# Designing a minibinder for a PD(D/E)XK endonuclease domain-containing protein from a Chloroflexota bacterium

Target sequence: MAEDRPQVDPGPGRRTNTIGHPVERMLNASARDILDALENGFRARADLKGKLAELFMSRHLDGLQRDDVIDHYHWFDQDGVPDFTIWFTDGTMIQLEMKNVRSGTGPLRAETQKTRASRGDPMSRYYRVDHFEIIGACLFNATGRWDYVFARSTDLLRLATDPDYLATMQPIDPAIKHPWYRTLAEVRGIA

Starting binder: METRIAQWFRQFFRKQQKLYDRGGMTDEEFGEALLQEFARVMDGRVTPEDKEKLRKIAKEELS

Predicted starting complex, target first:
């Protein structure tokens, strides 16, 4: 009796992906084709890392919804709109902006600047302090893990020439201390 | 005493006014557009009963 035959294929646990993911149908390409294209595309992979940080945050928010901490959230994909709007069960609403940290040759930091200014307005490249309530900084580039730290917009560094705007770089102490916190509950609960 | 859905909508309305391109819409048209966006993003949590109350809130916010 040959009960010990190993199962070498990925297995049925991925069965939702075997008959054409909605993105595969949208692009008229297989998942394999899409991944092969990304292998030769540094900029595309950088954009994907941003989207994965949002995806994994959305799964965290799903958990908060199951725990009755939030009632609902919406994941926006619109220019100029924060990534998430979150409706908490206590009746409050916040908007959450996601950023991947930069760690390269310098200190750990989140870039709070838009990639491009709007035509004709150099100030449009900056975030206003009231654009969102909380930033979520994804630590993947520093740690290889999809972990986050959170800060209130009002606790971030301001632009030196106009305090209604955020400075373009926000340092993150590796010890993770104010203004950065490890959970949404912590950052919402600070005085 | 506002209901929770009303509290959420008022906060949403205030934020989205700054982001949404009003164009040439009247106050009534703009209030309705933001209400429909709220109903869309709330994914079935806004009842028809809620909508009439939320229209009043939109009118208040635009006055």
């Amino acid at each position: 009796m040959a009960e010990d035959r190993p199962q070498v294929d990925p297995g049925p646990g991925r069965r939702t992906n075997t008959i054409g993911h909605p993105v595969e149908r949208m692009l008229n390409a297989s998942a394999r084709d899409i991944l092969d294209a990304l292998e030769n595309g540094f900029r595309a992979r950088a954009d994907l890392k941003g989207k994965l940080a949002e995806l994994f945050m959305s799964r965290h928010l799903d958990g908060l919804q199951r725990d009755d901490v939030i009632d609902h959230y919406h994941w926006f994909d619109q220019d100029g709109v924060p990534d998430f709007t979150i409706w908490f069960t206590d009746g409050t609403m916040i908007q959450l902006e996601m950023k991947n940290v930069r760690s390269g040759t310098g200190p750990l930091r989140a870039e709070t600047q838009k990639t491009r200014a709007s035509r004709g307005d150099p100030m449009s490249r900056y975030y206003r302090v009231d654009h969102f309530e909380i930033i979520g900084a994804c630590l993947f580039n520093a740690t290889g893990r999809w972990d986050y730290v959170f800060a209130r917009s009002t606790d971030l560094l301001r632009l030196a020439t106009d305090p209604d705007y955020l400075a373009t770089m926000q340092p993150i102490d590796p010890a993770i201390k104010h203004p950065w916190y490890r959970t949404l509950a912590e950052v919402r609960g600070i005085a | 005493m506002e209901t929770r859905i009303a509290q959420w909508f008022r906060q949403f309305f205030r934020k989205q006014q700054k982001l949404y391109d009003r164009g040439g819409m009247t106050d009534e048209e703009f209030g309705e557009a933001l209400l429909q966006e709220f109903a869309r993003v709330m994914d079935g949590r806004v009842t028809p009963e809620d909508k009439e109350k939320l229209r009043k809130i939109a009118k208040e916010e635009l006055s």

Every structure and outcome here is computed, and none has been checked by experiment.

## W to N at position 8, F to I at 12, R to H at 45

What do these substitutions do to the predicted strength of the complex? They weaken it greatly, leaving no reliable pose. In the parent, the best design so far, binder W8 and F12 rest against target W87, while binder R45 forms a salt bridge with target D71. Losing the aromatic rings and the charge together may remove too much support.

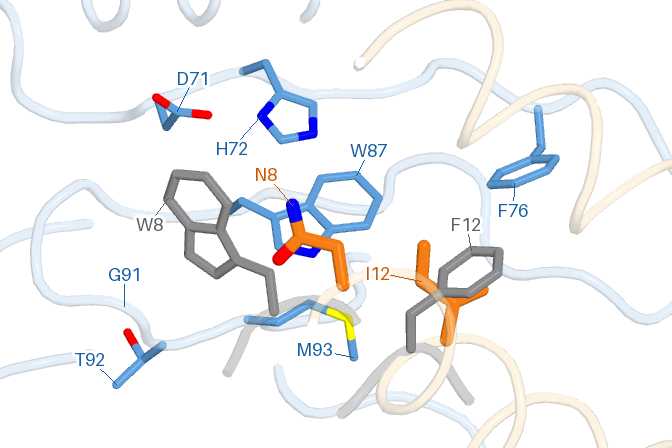
W to N at 8 and F to I at 12 near target D71, W87 and M93, with old side chains gray, new ones orange and target residues blue. Throughout, dashed lines are the polar contacts of just the one model drawn; the description keeps to bonds found in a majority of the models.

## Q to N at position 7

Is this variant a stronger predicted binder than the parent? No, weaker. In the first helix, binder Q7 grazes target D90 and G91, and the shorter N reaches only G91. Such faint contacts hardly explain the decline.

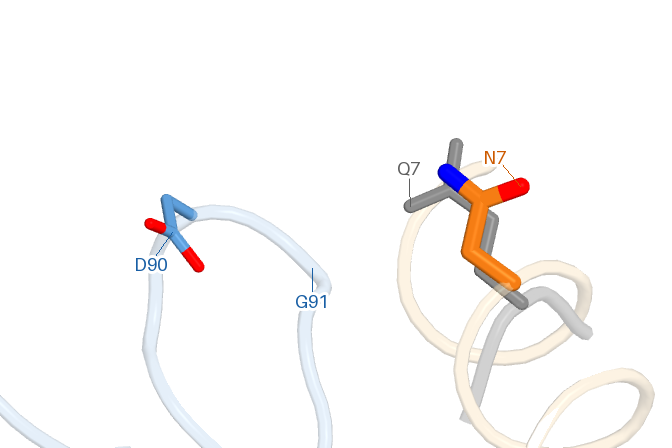
Q to N at 7 beside target D90 and G91.

## W to Y at position 8, T to S at 26, V to I at 41

If we introduce these, should we expect improvement? No, expect a steep decline, with no dependable pose. Binder W8 and V41 both meet target W87 in the parent, while loop residue T26 makes no lasting contact. We cannot tell which substitution is responsible.

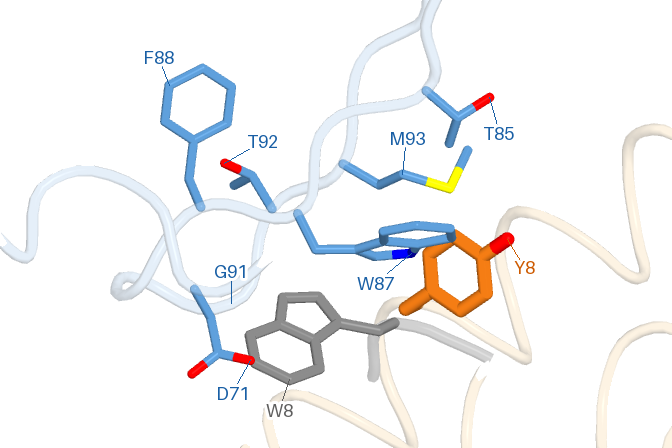
W to Y at 8, overlaid on the parent's pose near target D71, W87 and G91.

## F to H at position 12, F to I at 38, V to F at 41, R to K at 45

What happens to the modelled strength of the complex? It falls sharply, and the binder cannot be placed reliably. The parent's F12, F38 and V41 surround target W87, so reshaping them together plausibly spoils the fit.

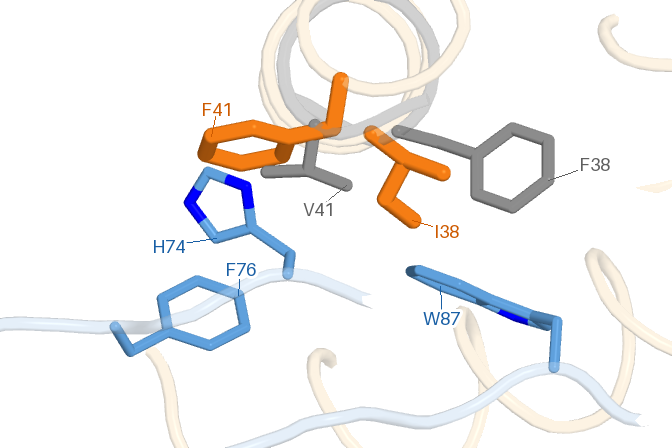
V to F at 41 and F to I at 38, overlaid on the parent's pose near target H74, F76 and W87.

## E to D at position 37, V to I at 41, R to W at 45

Is this variant predicted to bind more strongly? No, far more weakly. Binder I41 keeps valine's contacts, and D37 loses only a faint touch. Binder W45 lies against target D71 and H72 but forfeits arginine's salt bridge and hydrogen bond, a possible cause. Binder R4 also leaves target T89 for D71.

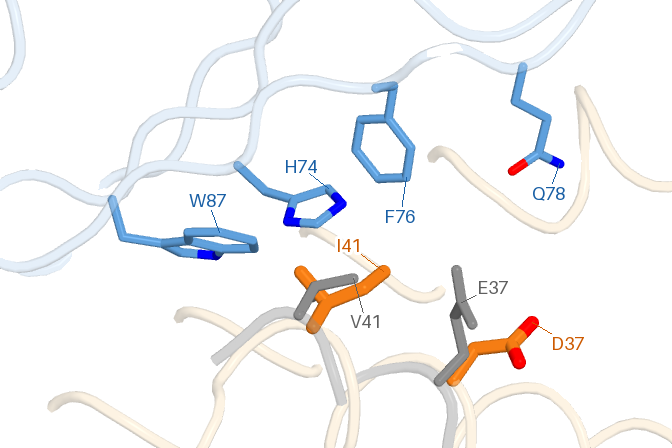
V to I at 41 and E to D at 37 near target H74, F76, Q78 and W87.

## R to I at position 4, K to M at 15, E to V at 37

Should we expect these to improve the binder? No, expect a large decline. Binder I4 touches target G91 but lacks arginine's hydrogen bond to the target's T89 backbone. Binder M15 still contacts target M93 and Q95, without lysine's salt bridge to E133 or hydrogen bonds to the D130 and H131 backbone. The combined polar losses may be the cost.

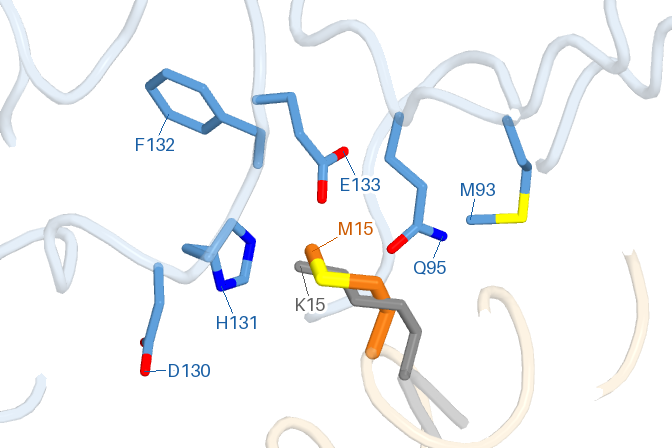
K to M at 15 near target M93, Q95, D130 and E133.

## K to E at position 15, L to Y at 19, F to M at 38, V to Y at 41

What do these do to predicted binding? They weaken it severely, and no credible pose emerges. Binder E15 puts a negative charge where lysine paired with target E133, and Y41 may crowd valine's place beside target H74, F76 and W87. Neither explanation is tested alone.

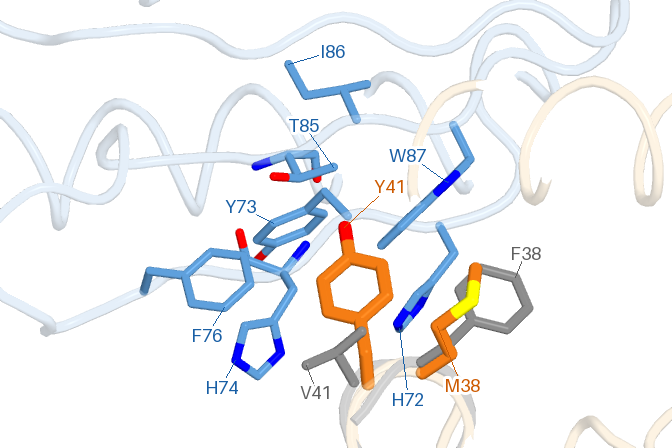
V to Y at 41 and F to M at 38, overlaid on the parent's pose near target H74, F76 and W87.

## Y to L at position 20, V to I at 41, M to F at 42, S to A at 63

Is this variant a stronger predicted binder? Yes, stronger, and it becomes the parent. In the second helix, binder F42 takes over methionine's contacts with target H72 and W87, perhaps fitting those rings better. Binder I41 stays against target H74 and W87, L20 newly brushes target Q78 and V81, and A63 remains clear. Binder F12 gains contact with target F76, and binder Q16 a hydrogen bond to target Q95. The credit belongs to the set.

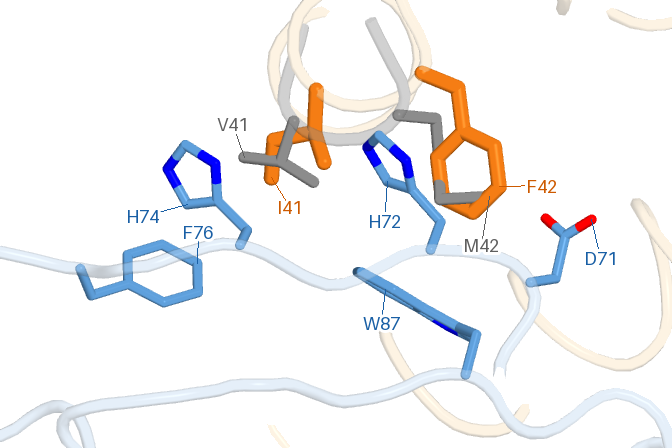
V to I at 41 and M to F at 42 near target H72, H74 and W87.

## F to K at position 42

If we introduce lysine here, should we expect improvement? No, expect a steep decline. Binder K42 still reaches target H72 and W87, but the recent gains at binder F12 and Q16 disappear. This lone substitution suggests that the site prefers a large nonpolar group to a flexible, charged one.

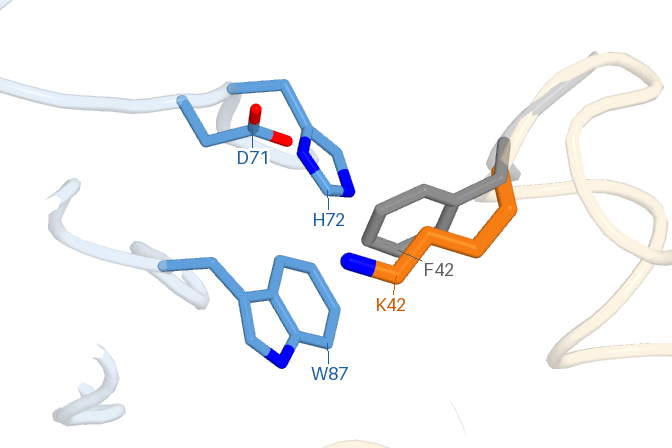
F to K at 42 near target D71, H72 and W87.

## F to W at position 12, L to F at 19, L to N at 20, I to A at 41

What happens to the computed strength of the complex? It drops greatly, with no trustworthy pose. Binder F12 grows and I41 shrinks, both beside target W87, while L19 grows beside target P82 and H131. The shapes may no longer match.

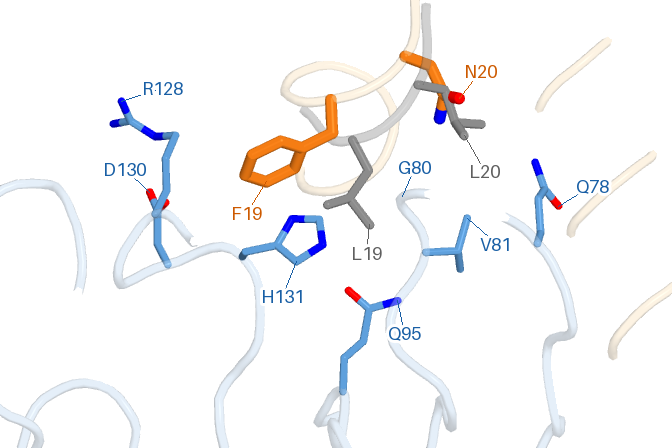
L to F at 19 and L to N at 20 near target Q78, V81 and H131.

## F to L at position 12, K to M at 15, L to M at 20

Is this variant predicted to outdo the parent? No, it is weaker. Binder L12 only skims target F76, W87 and M93, which phenylalanine presses against. Binder M15 loses lysine's polar contacts, and Q11 its hydrogen bonds to the target's G91 and M93 backbone. Looser packing along the first helix may contribute.

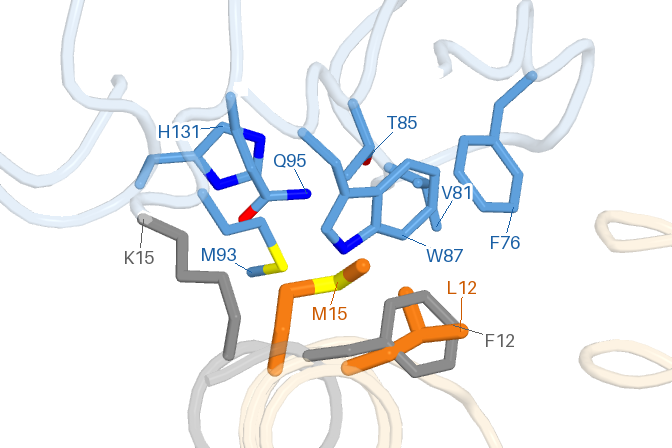
K to M at 15 and F to L at 12 near target F76, W87, M93 and Q95.

## Q to F at position 7, K to R at 18, F to N at 42, R to K at 45

Should we expect a better binder from these? No, expect a much worse one. The pose shifts, and binder R18, N42 and K45 all lack steady contact. That costs the salt bridges to target D130 and D71 and the packing against target H72 and W87 from position 42. Binder F7 also cannot make glutamine's hydrogen bond to target G91.

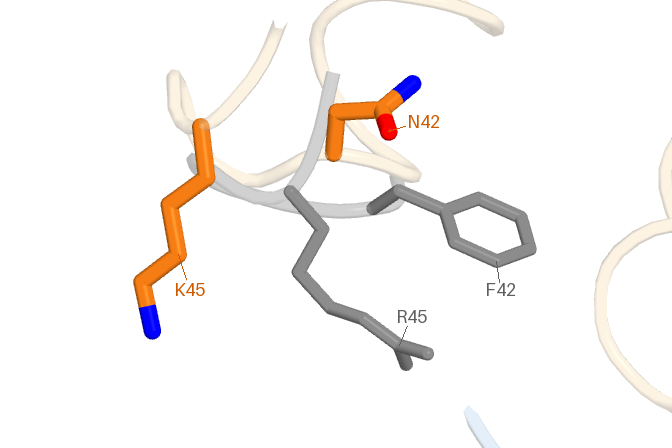
F to N at 42 and R to K at 45, with the old binder overlaid on the new pose.

## K to A at position 15, K to R at 18, E to Q at 37

What do these do to the predicted strength of the complex? They strengthen it, and all are carried forward. Binder A15 gives up lysine's polar contacts, but R18 now hydrogen-bonds to the target's D130 backbone and forms a salt bridge with target E133. Arginine seems to inherit the role, perhaps using room that alanine frees. Binder Q37 still only grazes target F76 and Q78.

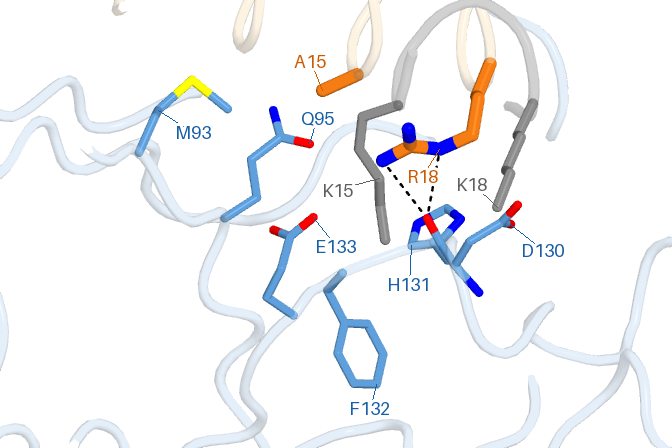
K to A at 15 and K to R at 18 near target D130, H131 and E133.

## R to K at position 22

Is this variant a stronger predicted binder? No, about equivalent, so the parent stays. This binder loop position keeps its charge and has no steady target contact with either side chain.

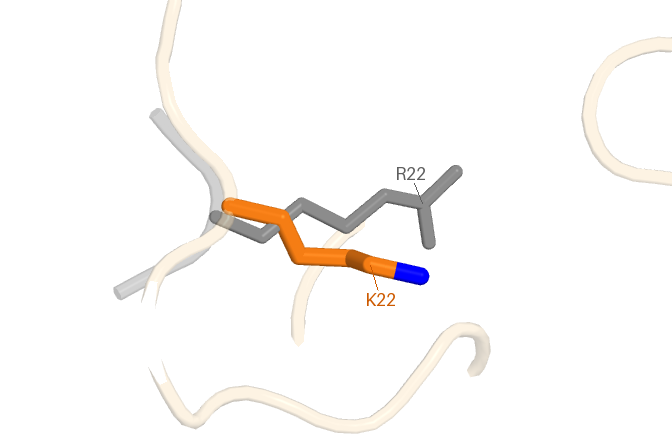
R to K at 22, with no target residue near enough to draw.

## Q to L at position 16, Q to R at 37, F to R at 38, I to E at 41

If we introduce these, should we expect improvement? No, expect a severe decline, without a reliable pose. Binder R38 and E41 replace nonpolar partners of target W87 with charges, which are costly to bury. The side chain of binder L16 also cannot hydrogen-bond to target Q95.

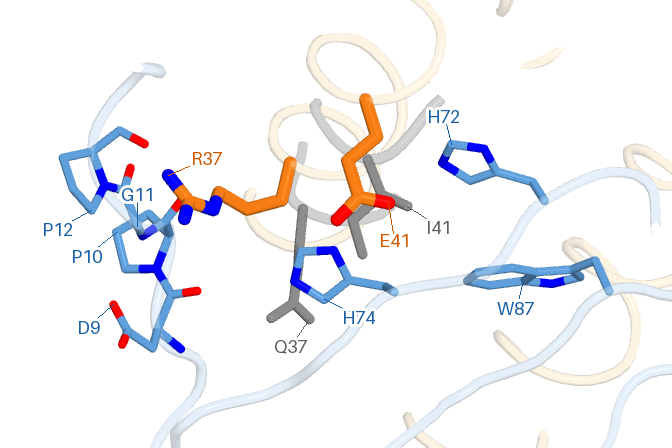
I to E at 41 and Q to R at 37, overlaid on the parent's pose near target H72, H74 and W87.

## W to Y at position 8

What does this substitution do to predicted binding? It strengthens it, and the variant becomes the parent. Binder Y8 keeps tryptophan's contacts with target D71, W87, F88 and G91, adding a hydrogen bond to D71 and a backbone hydrogen bond with W87. A ring tipped with a hydroxyl seems to suit this partly polar site. The same substitution fared badly earlier, but with other changes and in a different parent.

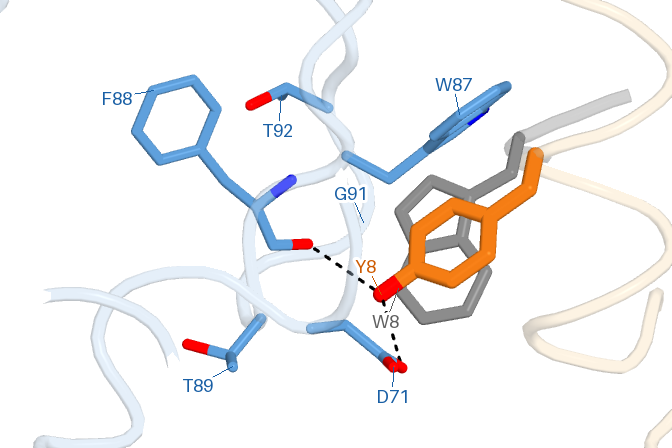
W to Y at 8 near target D71, W87, F88 and G91.

## Q to A at position 37, F to R at 38, F to L at 42, R to H at 45

Is this variant a stronger predicted binder than the parent? No, far weaker, with no convincing pose. Binder F38 and F42 both lose their rings beside target W87, and H45 is unlikely to keep arginine's salt bridge to target D71. Any of these could contribute.

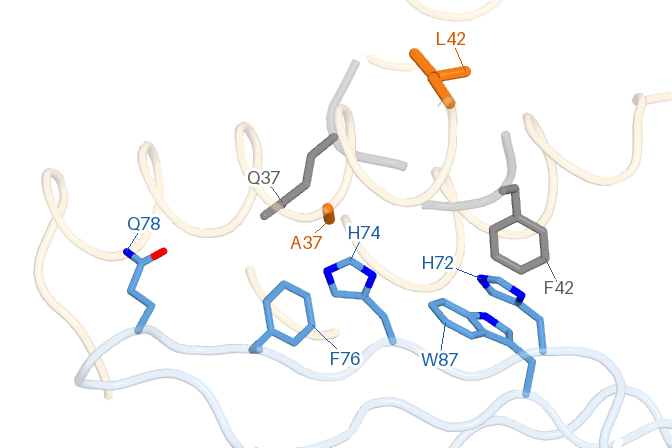
Q to A at 37 and F to L at 42 near target H72, F76, Q78 and W87.

## What the predictions favor

The best design overall comes from W to Y at position 8 alone, added to the earlier gains. It has a confidently modelled interface and is predicted to bind far better than the start.

Final binder: METRIAQYFRQFFRAQQRLLDRGGMTDEEFGEALLQQFARIFDGRVTPEDKEKLRKIAKEELA

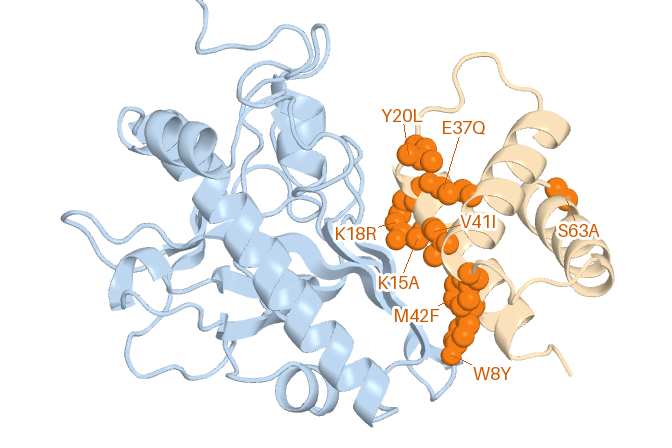
The final complex, with the target pale blue, the binder pale orange and side chains that differ from the start as orange spheres.

The predictions favor a nonpolar cluster around target W87, made of binder F12, F38, I41 and F42. Beside it, binder Y8 supplies both a ring and a hydrogen bond to target D71.

Polar side chains hold the edges. Binder R4 and Q11 hydrogen-bond to the target's backbone, and binder Q16 to target Q95. Binder R45 pairs with target D71, and binder R18 with target E133, which appears to let position 15 be small.

The predictions argue against lysine at binder position 42 and against shortening Q7 to N. Charges at 38 or 41 and the loss of F12 or R45 also look unfavorable, though these appear only alongside other substitutions.